# Mutating a minibinder against a Clostridium DUF4325 protein

The starting design was an 81-residue helical minibinder, modelled against a DUF4325 domain-containing protein from Clostridium intestinale. All structures and binding effects here were computed, with a model scoring each interface, and none were measured.

Target sequence: MKIKIGFENEDGSEEIKVFESLKLKGRALRRYLEVQDVLEDAQRVGTFNTSHFDLMMEFIVECFGNKFTTDELLDGVDIEDIYLHYKTLSKEIQDKTTKKMKNISKN

Starting design: MLELYRRLLREAEEYAERGEYQKAKMLAAQNLGYFLFSDLMDRLKEVAAKKDREGDEEKYARDFAEAFIEHLEKEVARMAS

Co-folded model of the target and the binder:
């Protein structure tokens, strides 16, 4: 998965950099399950706040190998795109997990 | 949650009625955390992909806001039944 992040130059202009996610392995799955439990509970009870938003951003940064910070993500990506990027990562992990579980059950 | 969704729906509809789609989109964006695991996110991905292909910012804001409003209408109806 690739994302674009804007970085402000000294003259006030913006430079767009493109980043690619790591290959999502077992560490990413474990981290995803931890993050998803917290975010699902927050959505279910209607208590989504800044700590949940920060946790979502931390997950994105981790999936990209810490090549940028949560501050850089927050400053360089539109709010709706941060949520959409999380959804894309979530779906990639879910699709790999679902495919793996089907293969195990066939065996 | 019903009270929150009713308030968001009312506010988004008011912006849309006045043609203020950028404000309706910003309202939706600020509240997407409540919808993170819903079908709304899949629809918004399609809206964003269309904006990337066509580059029409005003249409993007309108489509985004309409998706949000339609989703809220369904959820309010479901939760009120």
């Amino acid at each position: 998965m690739k994302i674009k992040i804007g970085f402000e130059n000294e003259d006030g202009s913006e430079e767009i950099k493109v980043f690619e996610s790591l290959k999502l392995k077992g560490r990413a799955l474990r981290r995803y399950l931890e993050v998803q439990d917290v975010l699902e509970d927050a959505q279910r009870v209607g208590t989504f706040n800044t700590s949940h938003f920060d946790l979502m951003m931390e997950f994105i940064v981790e999936c990209f190998g810490n090549k940028f910070t949560t501050d850089e993500l927050l400053d360089g990506v539109d709010i709706e795109d941060i949520y959409l990027h999380y959804k894309t990562l979530s779906k990639e992990i879910q699709d790999k997990t679902t495919k793996k579980m089907k293969n195990i059950s066939k065996n | 949650m019903l009270e929150l969704y009713r308030r968001l729906l009312r506010e988004a509809e008011e912006y849309a009625e006045r043609g203020e789609y950028q404000k309706a989109k910003m309202l939706a964006a600020q509240n997407l955390g409540y919808f993170l695991f819903s079908d709304l996110m899949d629809r918004l991905k399609e809206v964003a992909a269309k904006k990337d292909r066509e580059g029409d910012e005003e249409k993007y804001a309108r489509d985004f806001a309409e998706a949000f409003i339609e989703h809220l209408e369904k959820e309010v109806a479901r939760m009120a039944s």

The binder gathered four side chains around the target's Glu80: Lys25, Ala29 and Leu32 from helix 2, and Phe64 from helix 4. Met41, on binder helix 3, rested against the target's Tyr83 and Lys87. In the loop between helices 2 and 3, Leu36 met the target's Leu39 and Tyr86, while Phe37 lay along the target helix running from Gln36 to Gln43. The binder's Met1 and Tyr34 reached a target loop spanning Gly46 to Phe48.

Each mutant was built on the best design so far, called the reference, and compared with it.

## K45L

Lys45, on binder helix 3, only grazed the target's Leu84, Lys87 and Thr88. Replacing it with leucine improved predicted binding, and this mutant became the reference.

Leu45 settled against the target's Leu84 and Lys87, and the binder's Asp42 gained a salt bridge to target Lys91. Leucine probably suited the nonpolar surface formed by another leucine and the hydrocarbon stem of a lysine. Removing a positive charge near two target lysines may also have helped.

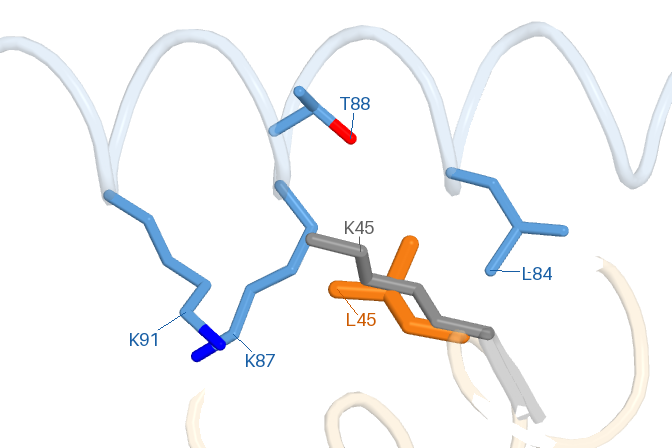
K45L beside target Leu84, Lys87, Thr88 and Lys91, with the old side chain in gray, the new one in orange and target residues in blue. In every panel, a dashed line is a polar contact in that particular model; the discussion ignores those that don't recur across predictions.

## Y34F and A48K

Tyr34, on binder helix 2, leaned on the target's Phe48, while Ala48, on helix 3, scarcely reached target Leu84. With phenylalanine and lysine in their respective places, predicted affinity increased. Both mutations were carried forward.

Phe34 contacted the target's Thr47 and Phe48. The binder's new Lys48 lay against target Leu84 and formed a salt bridge with Asp81. A long side chain that covers a nonpolar residue and ends at an opposite charge is an appealing explanation, but neither mutation was tested alone.

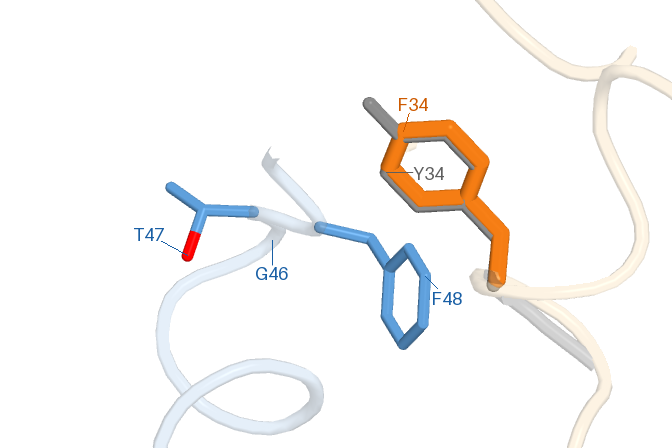
Y34F with the target's Gly46, Thr47 and Phe48.

## F37Q

The binder's loop residue Phe37 touched the target's Gln36, Leu39, Glu40 and Gln43. The glutamine mutant was superior by the score and took over as the reference.

Gln37 gave up target Leu39 but stayed against Glu40 and Gln43, with a backbone hydrogen bond to the latter. It also made a new hydrogen bond to target Gln36. This patch is mostly polar, so an amide likely matched it better than an aromatic ring did.

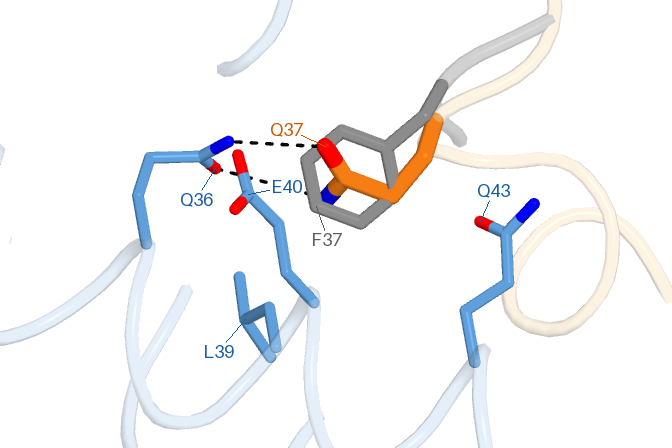
F37Q alongside target Gln36, Leu39, Glu40 and Gln43.

## L36F

In the reference, the binder's loop residue Leu36 now sat among the target's Met56, Tyr83 and Tyr86. Changing it to phenylalanine sharply reduced predicted binding, so leucine stayed.

Phe36 kept target Met56 and Tyr86 but traded Tyr83 for Leu39. Both side chains are hydrophobic, which suggests that shape was the problem: a broad, rigid ring may not fit where leucine did.

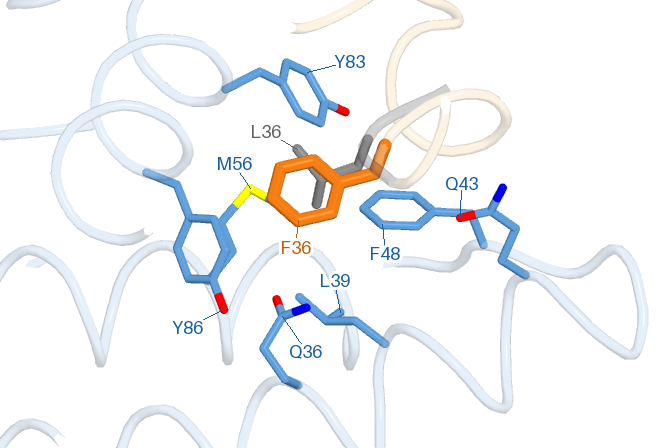
L36F among target residues including Leu39, Met56, Tyr83 and Tyr86.

## F34I

Phe34, which rested on the target's Thr47 and Phe48, was changed to isoleucine. Predicted binding was essentially unchanged, and the reference was retained.

Ile34 made only glancing contact with the target's Gln43, Gly46, Thr47 and Phe48. Since looser packing cost so little, the ring at this position was probably contributing little to the interface.

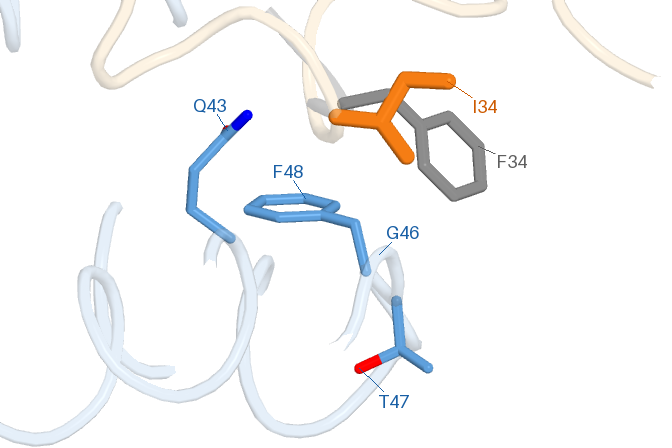
F34I near target Gln43, Gly46, Thr47 and Phe48.

## L32V and L36I

Two binder leucines changed together. Leu32, against the target's Glu80 and Tyr83, became valine, and Leu36, against its Met56, Tyr83 and Tyr86, became isoleucine. The mutant was expected to be a much weaker binder and was set aside.

The shorter Val32 held target Tyr83 but lost Glu80, while Ile36 kept the same partners as before. Both replacements branch close to the backbone, which may have disturbed the fit, and valine is also less favorable in a helix. Their separate effects remained unknown.

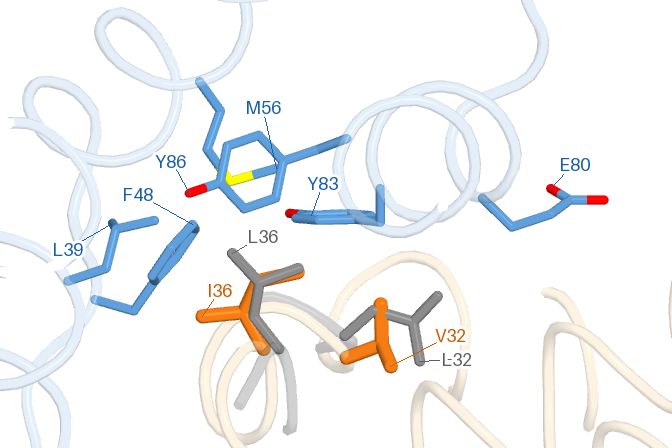
L32V and L36I with target residues including Met56, Glu80, Tyr83 and Tyr86.

## M1V and L32D

Met1, at the binder's N-terminus, touched target Gly46 and was changed to valine. Leu32, beside target Glu80 and Tyr83, became aspartate. Predicted affinity decreased steeply, and neither mutation was kept.

The model could not place this binder reliably, leaving no new contacts to interpret. Aspartate would remove nonpolar packing and put a negative charge near the target's Glu80. That is a plausible cause, although a contribution from M1V could not be excluded.

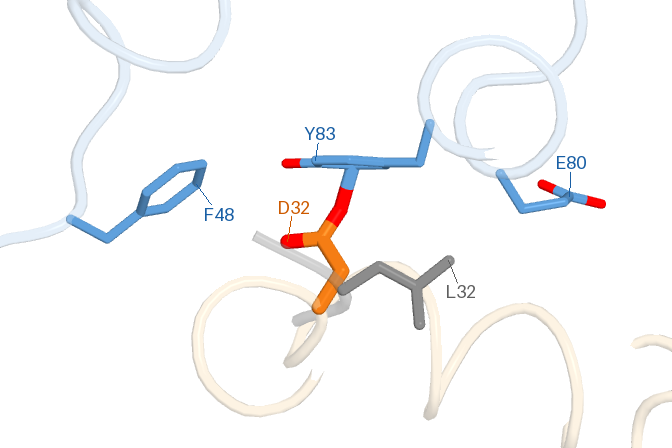
L32D with target Phe48, Glu80 and Tyr83.

## A29R and L45I

Ala29, on binder helix 2, sat against target Glu80, and Leu45 covered target Leu84 and Lys87. Swapping them for arginine and isoleucine gave a mutant that was far inferior by the score, so the reference stood.

Locally, the contacts looked reasonable. Arg29 touched the target's Ile79 and formed a salt bridge with Glu80, and Ile45 kept leucine's partners. Elsewhere, however, binder Met1 lost target Gly46, Phe34 lost target Phe48, and Asp42 lost its salt bridge to target Lys87. Fitting arginine into an alanine's space may have shifted the whole binder, though isoleucine's different shape could also have mattered.

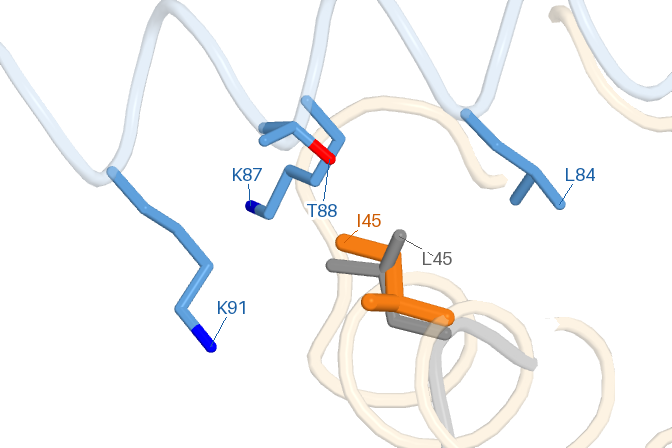
L45I next to target Leu84, Lys87, Thr88 and Lys91.

## Y60E

Tyr60, on binder helix 4, lightly brushed the target's Glu80, Asp81 and Leu84. Glutamate here reduced predicted binding and was not adopted.

Glu60 found no consistent partner on the target. The lost contacts were too faint to explain much, but the new negative charge may have been unwelcome near the target's acidic Glu80 and Asp81.

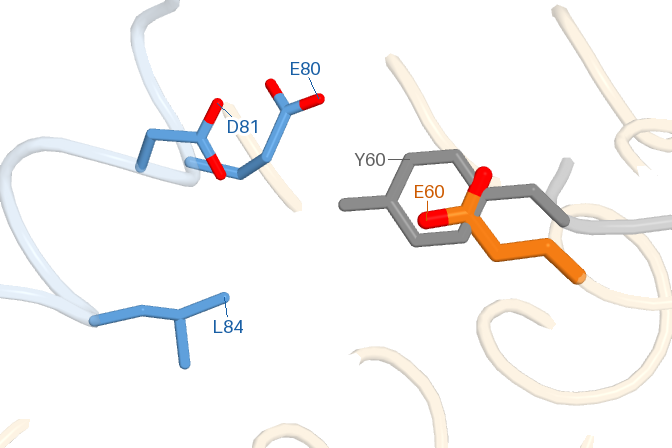
Y60E with target Glu80, Asp81 and Leu84.

## K25N and M41S

Lys25, on binder helix 2, formed a salt bridge with target Glu80, while Met41, on helix 3, spanned target Tyr83, Leu84 and Lys87. When they became asparagine and serine, predicted affinity decreased greatly. The pair was discarded.

No trustworthy arrangement of the complex emerged. The mutant had given up both a charge pair and a sizeable nonpolar side chain, and either loss, or the two together, could have been responsible.

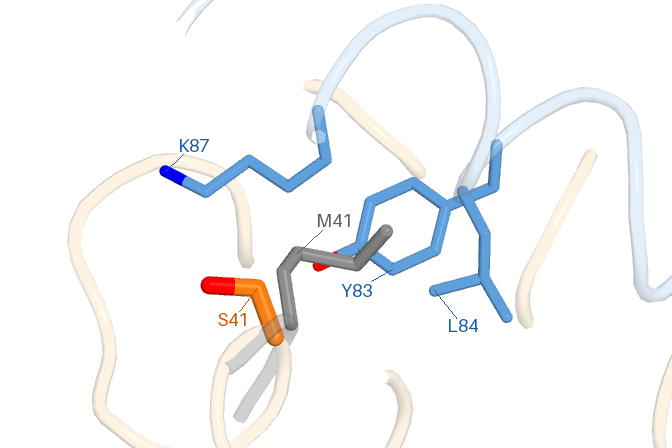
M41S beside target Tyr83, Leu84 and Lys87.

## K25M and L45F

Here methionine replaced Lys25, the partner of target Glu80, and phenylalanine replaced Leu45, which lay on target Leu84 and Lys87. The result was expected to be a far weaker binder than the reference, which remained in place.

Again the binder's placement was too uncertain for its contacts to be read. Methionine approaches lysine's length but cannot form a salt bridge, and a ring at position 45 may have been too bulky. This mutant could not separate those possibilities.

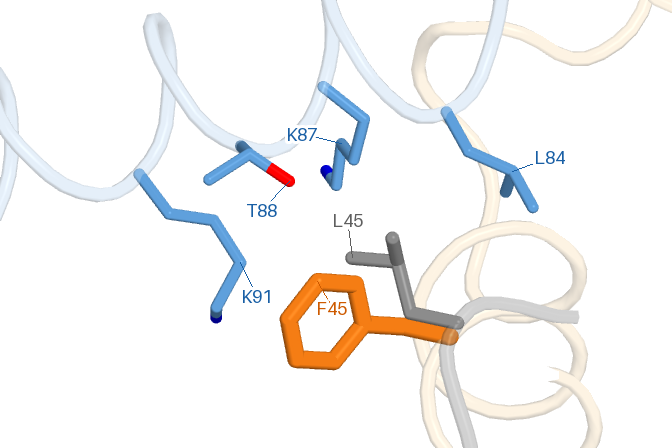
L45F with target Leu84, Lys87, Thr88 and Lys91.

## L45W

Leu45 alone was then changed, putting tryptophan at the binder's contact with target Leu84 and Lys87. This mutant was inferior by the score, and leucine was retained.

Trp45 lay against the target's Lys87 and Lys91 and hydrogen-bonded to Thr88. It no longer covered target Leu84, however, and binder Asp42 lost its salt bridge to Lys91. The large ring seems to have gained its contacts at the expense of more useful ones.

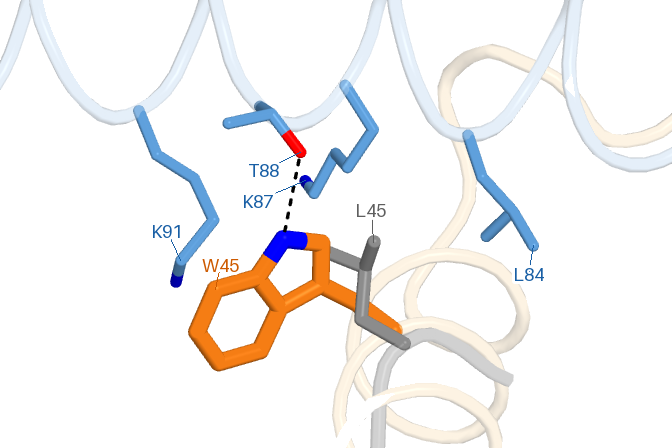
L45W and the target's Leu84, Lys87, Thr88 and Lys91.

## L32W

Tryptophan was also tried in place of Leu32, the helix 2 residue touching target Glu80 and Tyr83. Predicted binding was greatly reduced, and the mutation was dropped.

Trp32 kept target Tyr83, left Glu80 and reached Phe48, His52, Phe53 and Met56. Meanwhile the binder's Met1, Ala29 and Phe34 lost contact with the target's Gly46, Glu80 and Thr47, respectively. The bulky side chain probably made room for itself by levering its neighbors away.

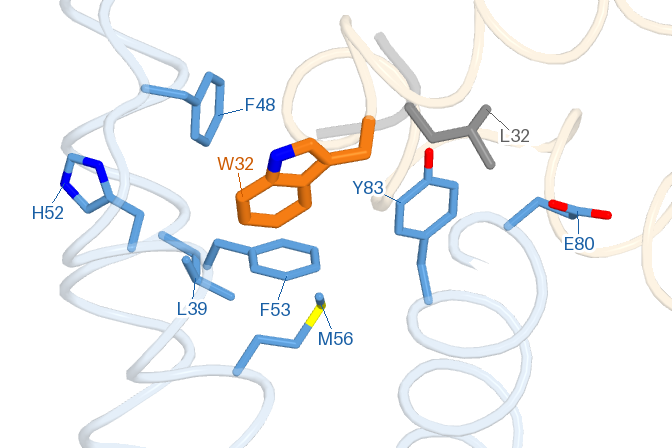
L32W among target residues including Phe48, His52, Phe53, Met56, Glu80 and Tyr83.

## K25D

This mutation reversed the charge of binder Lys25, which paired with the target's Glu80. Predicted affinity decreased, so lysine stayed.

Asp25 sat close to that same glutamate. Exchanging an attraction for a repulsion is the likely reason for the decline, and it fits the poor predictions for both double mutants that removed this lysine.

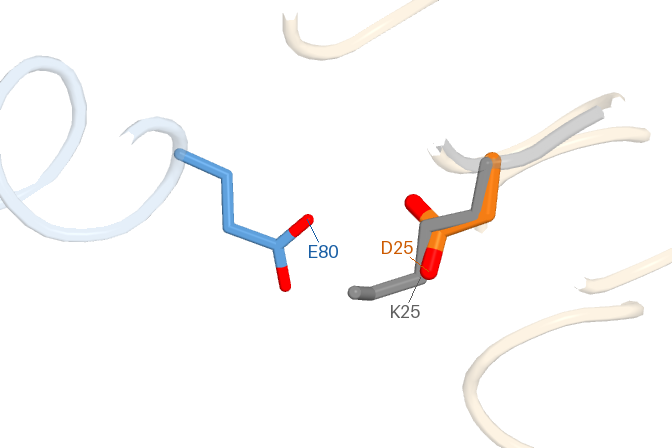
K25D beside target Glu80.

## L32M and F34N

On binder helix 2, methionine replaced Leu32, which touched target Glu80 and Tyr83, and asparagine replaced Phe34, which touched target Thr47 and Phe48. By the score, the mutant was about level with the reference and did not replace it.

Met32 kept both of leucine's partners and added target Leu84, whereas Asn34 only skimmed target Gln43 and Phe48. Binder Lys25 gained packing against target Glu80 and Leu36 gained a backbone hydrogen bond to target Gln43, while Met1 left target Gly46. Flexible, nonpolar methionine may be a fair substitute for leucine, and position 34 again looked tolerant, although opposing effects could have cancelled.

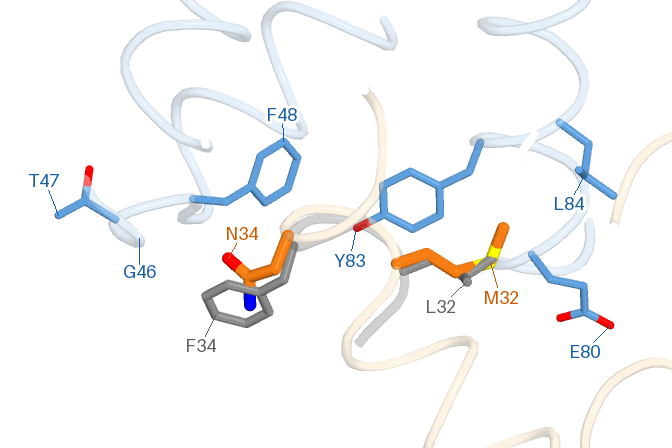
L32M and F34N with target Gly46, Thr47, Phe48, Glu80, Tyr83 and Leu84.

## D42E and F64Y

Asp42, on binder helix 3, formed salt bridges with target Lys87 and Lys91, and Phe64, on helix 4, rested against target Glu80. They became glutamate and tyrosine. Predicted binding was reduced by a wide margin, and neither change was carried forward.

Glu42 preserved both salt bridges, and Tyr64 added a hydrogen bond to the backbone of target Glu80. Other packing appeared too, including binder Met26 on target Ile79 and Leu36 on target Phe48. But Leu32 lost target Glu80, Leu36 lost target Tyr86, and binder Lys48 lost its salt bridge to Asp81. The slightly larger side chains may have nudged the interface out of register, though the mixed contacts offered no clear explanation.

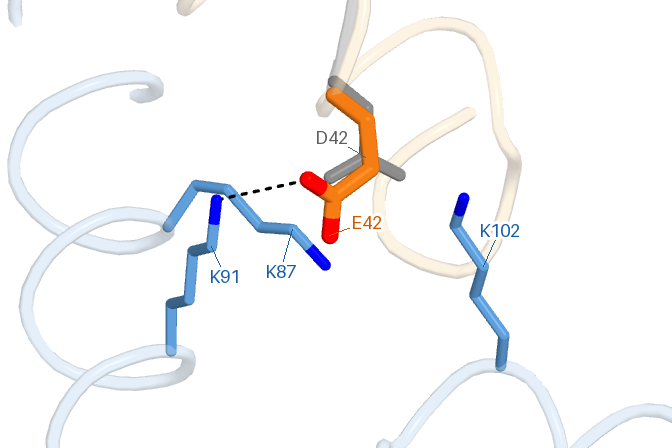
D42E with target Lys87, Lys91 and Lys102.

## The final design: Y34F, F37Q, K45L and A48K

The best design was the reference established by F37Q, which also carried K45L, Y34F and A48K. It was expected to be a much stronger binder than the starting design, and its interface was modelled with confidence.

Final design: MLELYRRLLREAEEYAERGEYQKAKMLAAQNLGFFLQSDLMDRLLEVKAKKDREGDEEKYARDFAEAFIEHLEKEVARMAS

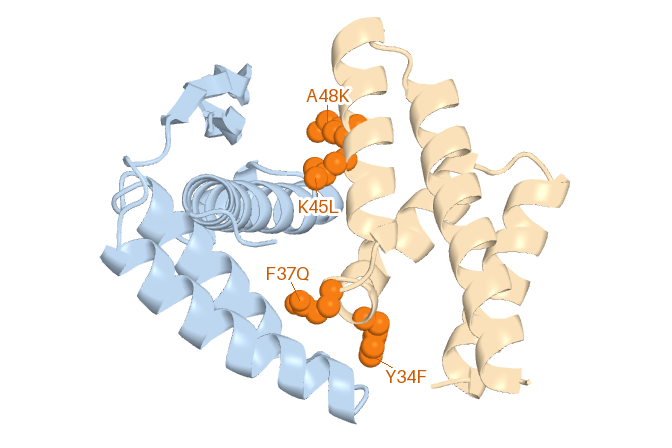
The whole final complex, with the target in pale blue, the binder in pale orange and the side chains changed from the start as orange spheres.

## What this target wants from a binder

The predictions favored a binder that followed the target's helical surface from Glu80 to Lys91, which is acidic at one end, nonpolar in the middle and basic at the other. Binder Lys25 and Lys48 paired with target Glu80 and Asp81, while Asp42 met target Lys87 and Lys91. Adding a negative charge near the acidic end, at binder position 25 or 60, reduced predicted binding.

For packing, the predictions favored medium-sized nonpolar side chains: leucine at binder positions 32, 36 and 45, with methionine a possible alternative at 32. The binder's Ala29, Met41 and Phe64 also looked worth preserving, though each was changed only alongside another residue. At position 37, hydrogen-bonding glutamine was preferred to phenylalanine against the target's polar patch, while position 34 appeared to accept varied chemistry.

The predictions argued against large aromatic rings at binder positions 32, 36 and 45. Double mutants also suggested caution with valine or isoleucine there. On this target, a side chain that gained contacts of its own often came with losses among its neighbors, and the favored designs kept the leucine packing and the flanking salt bridges together.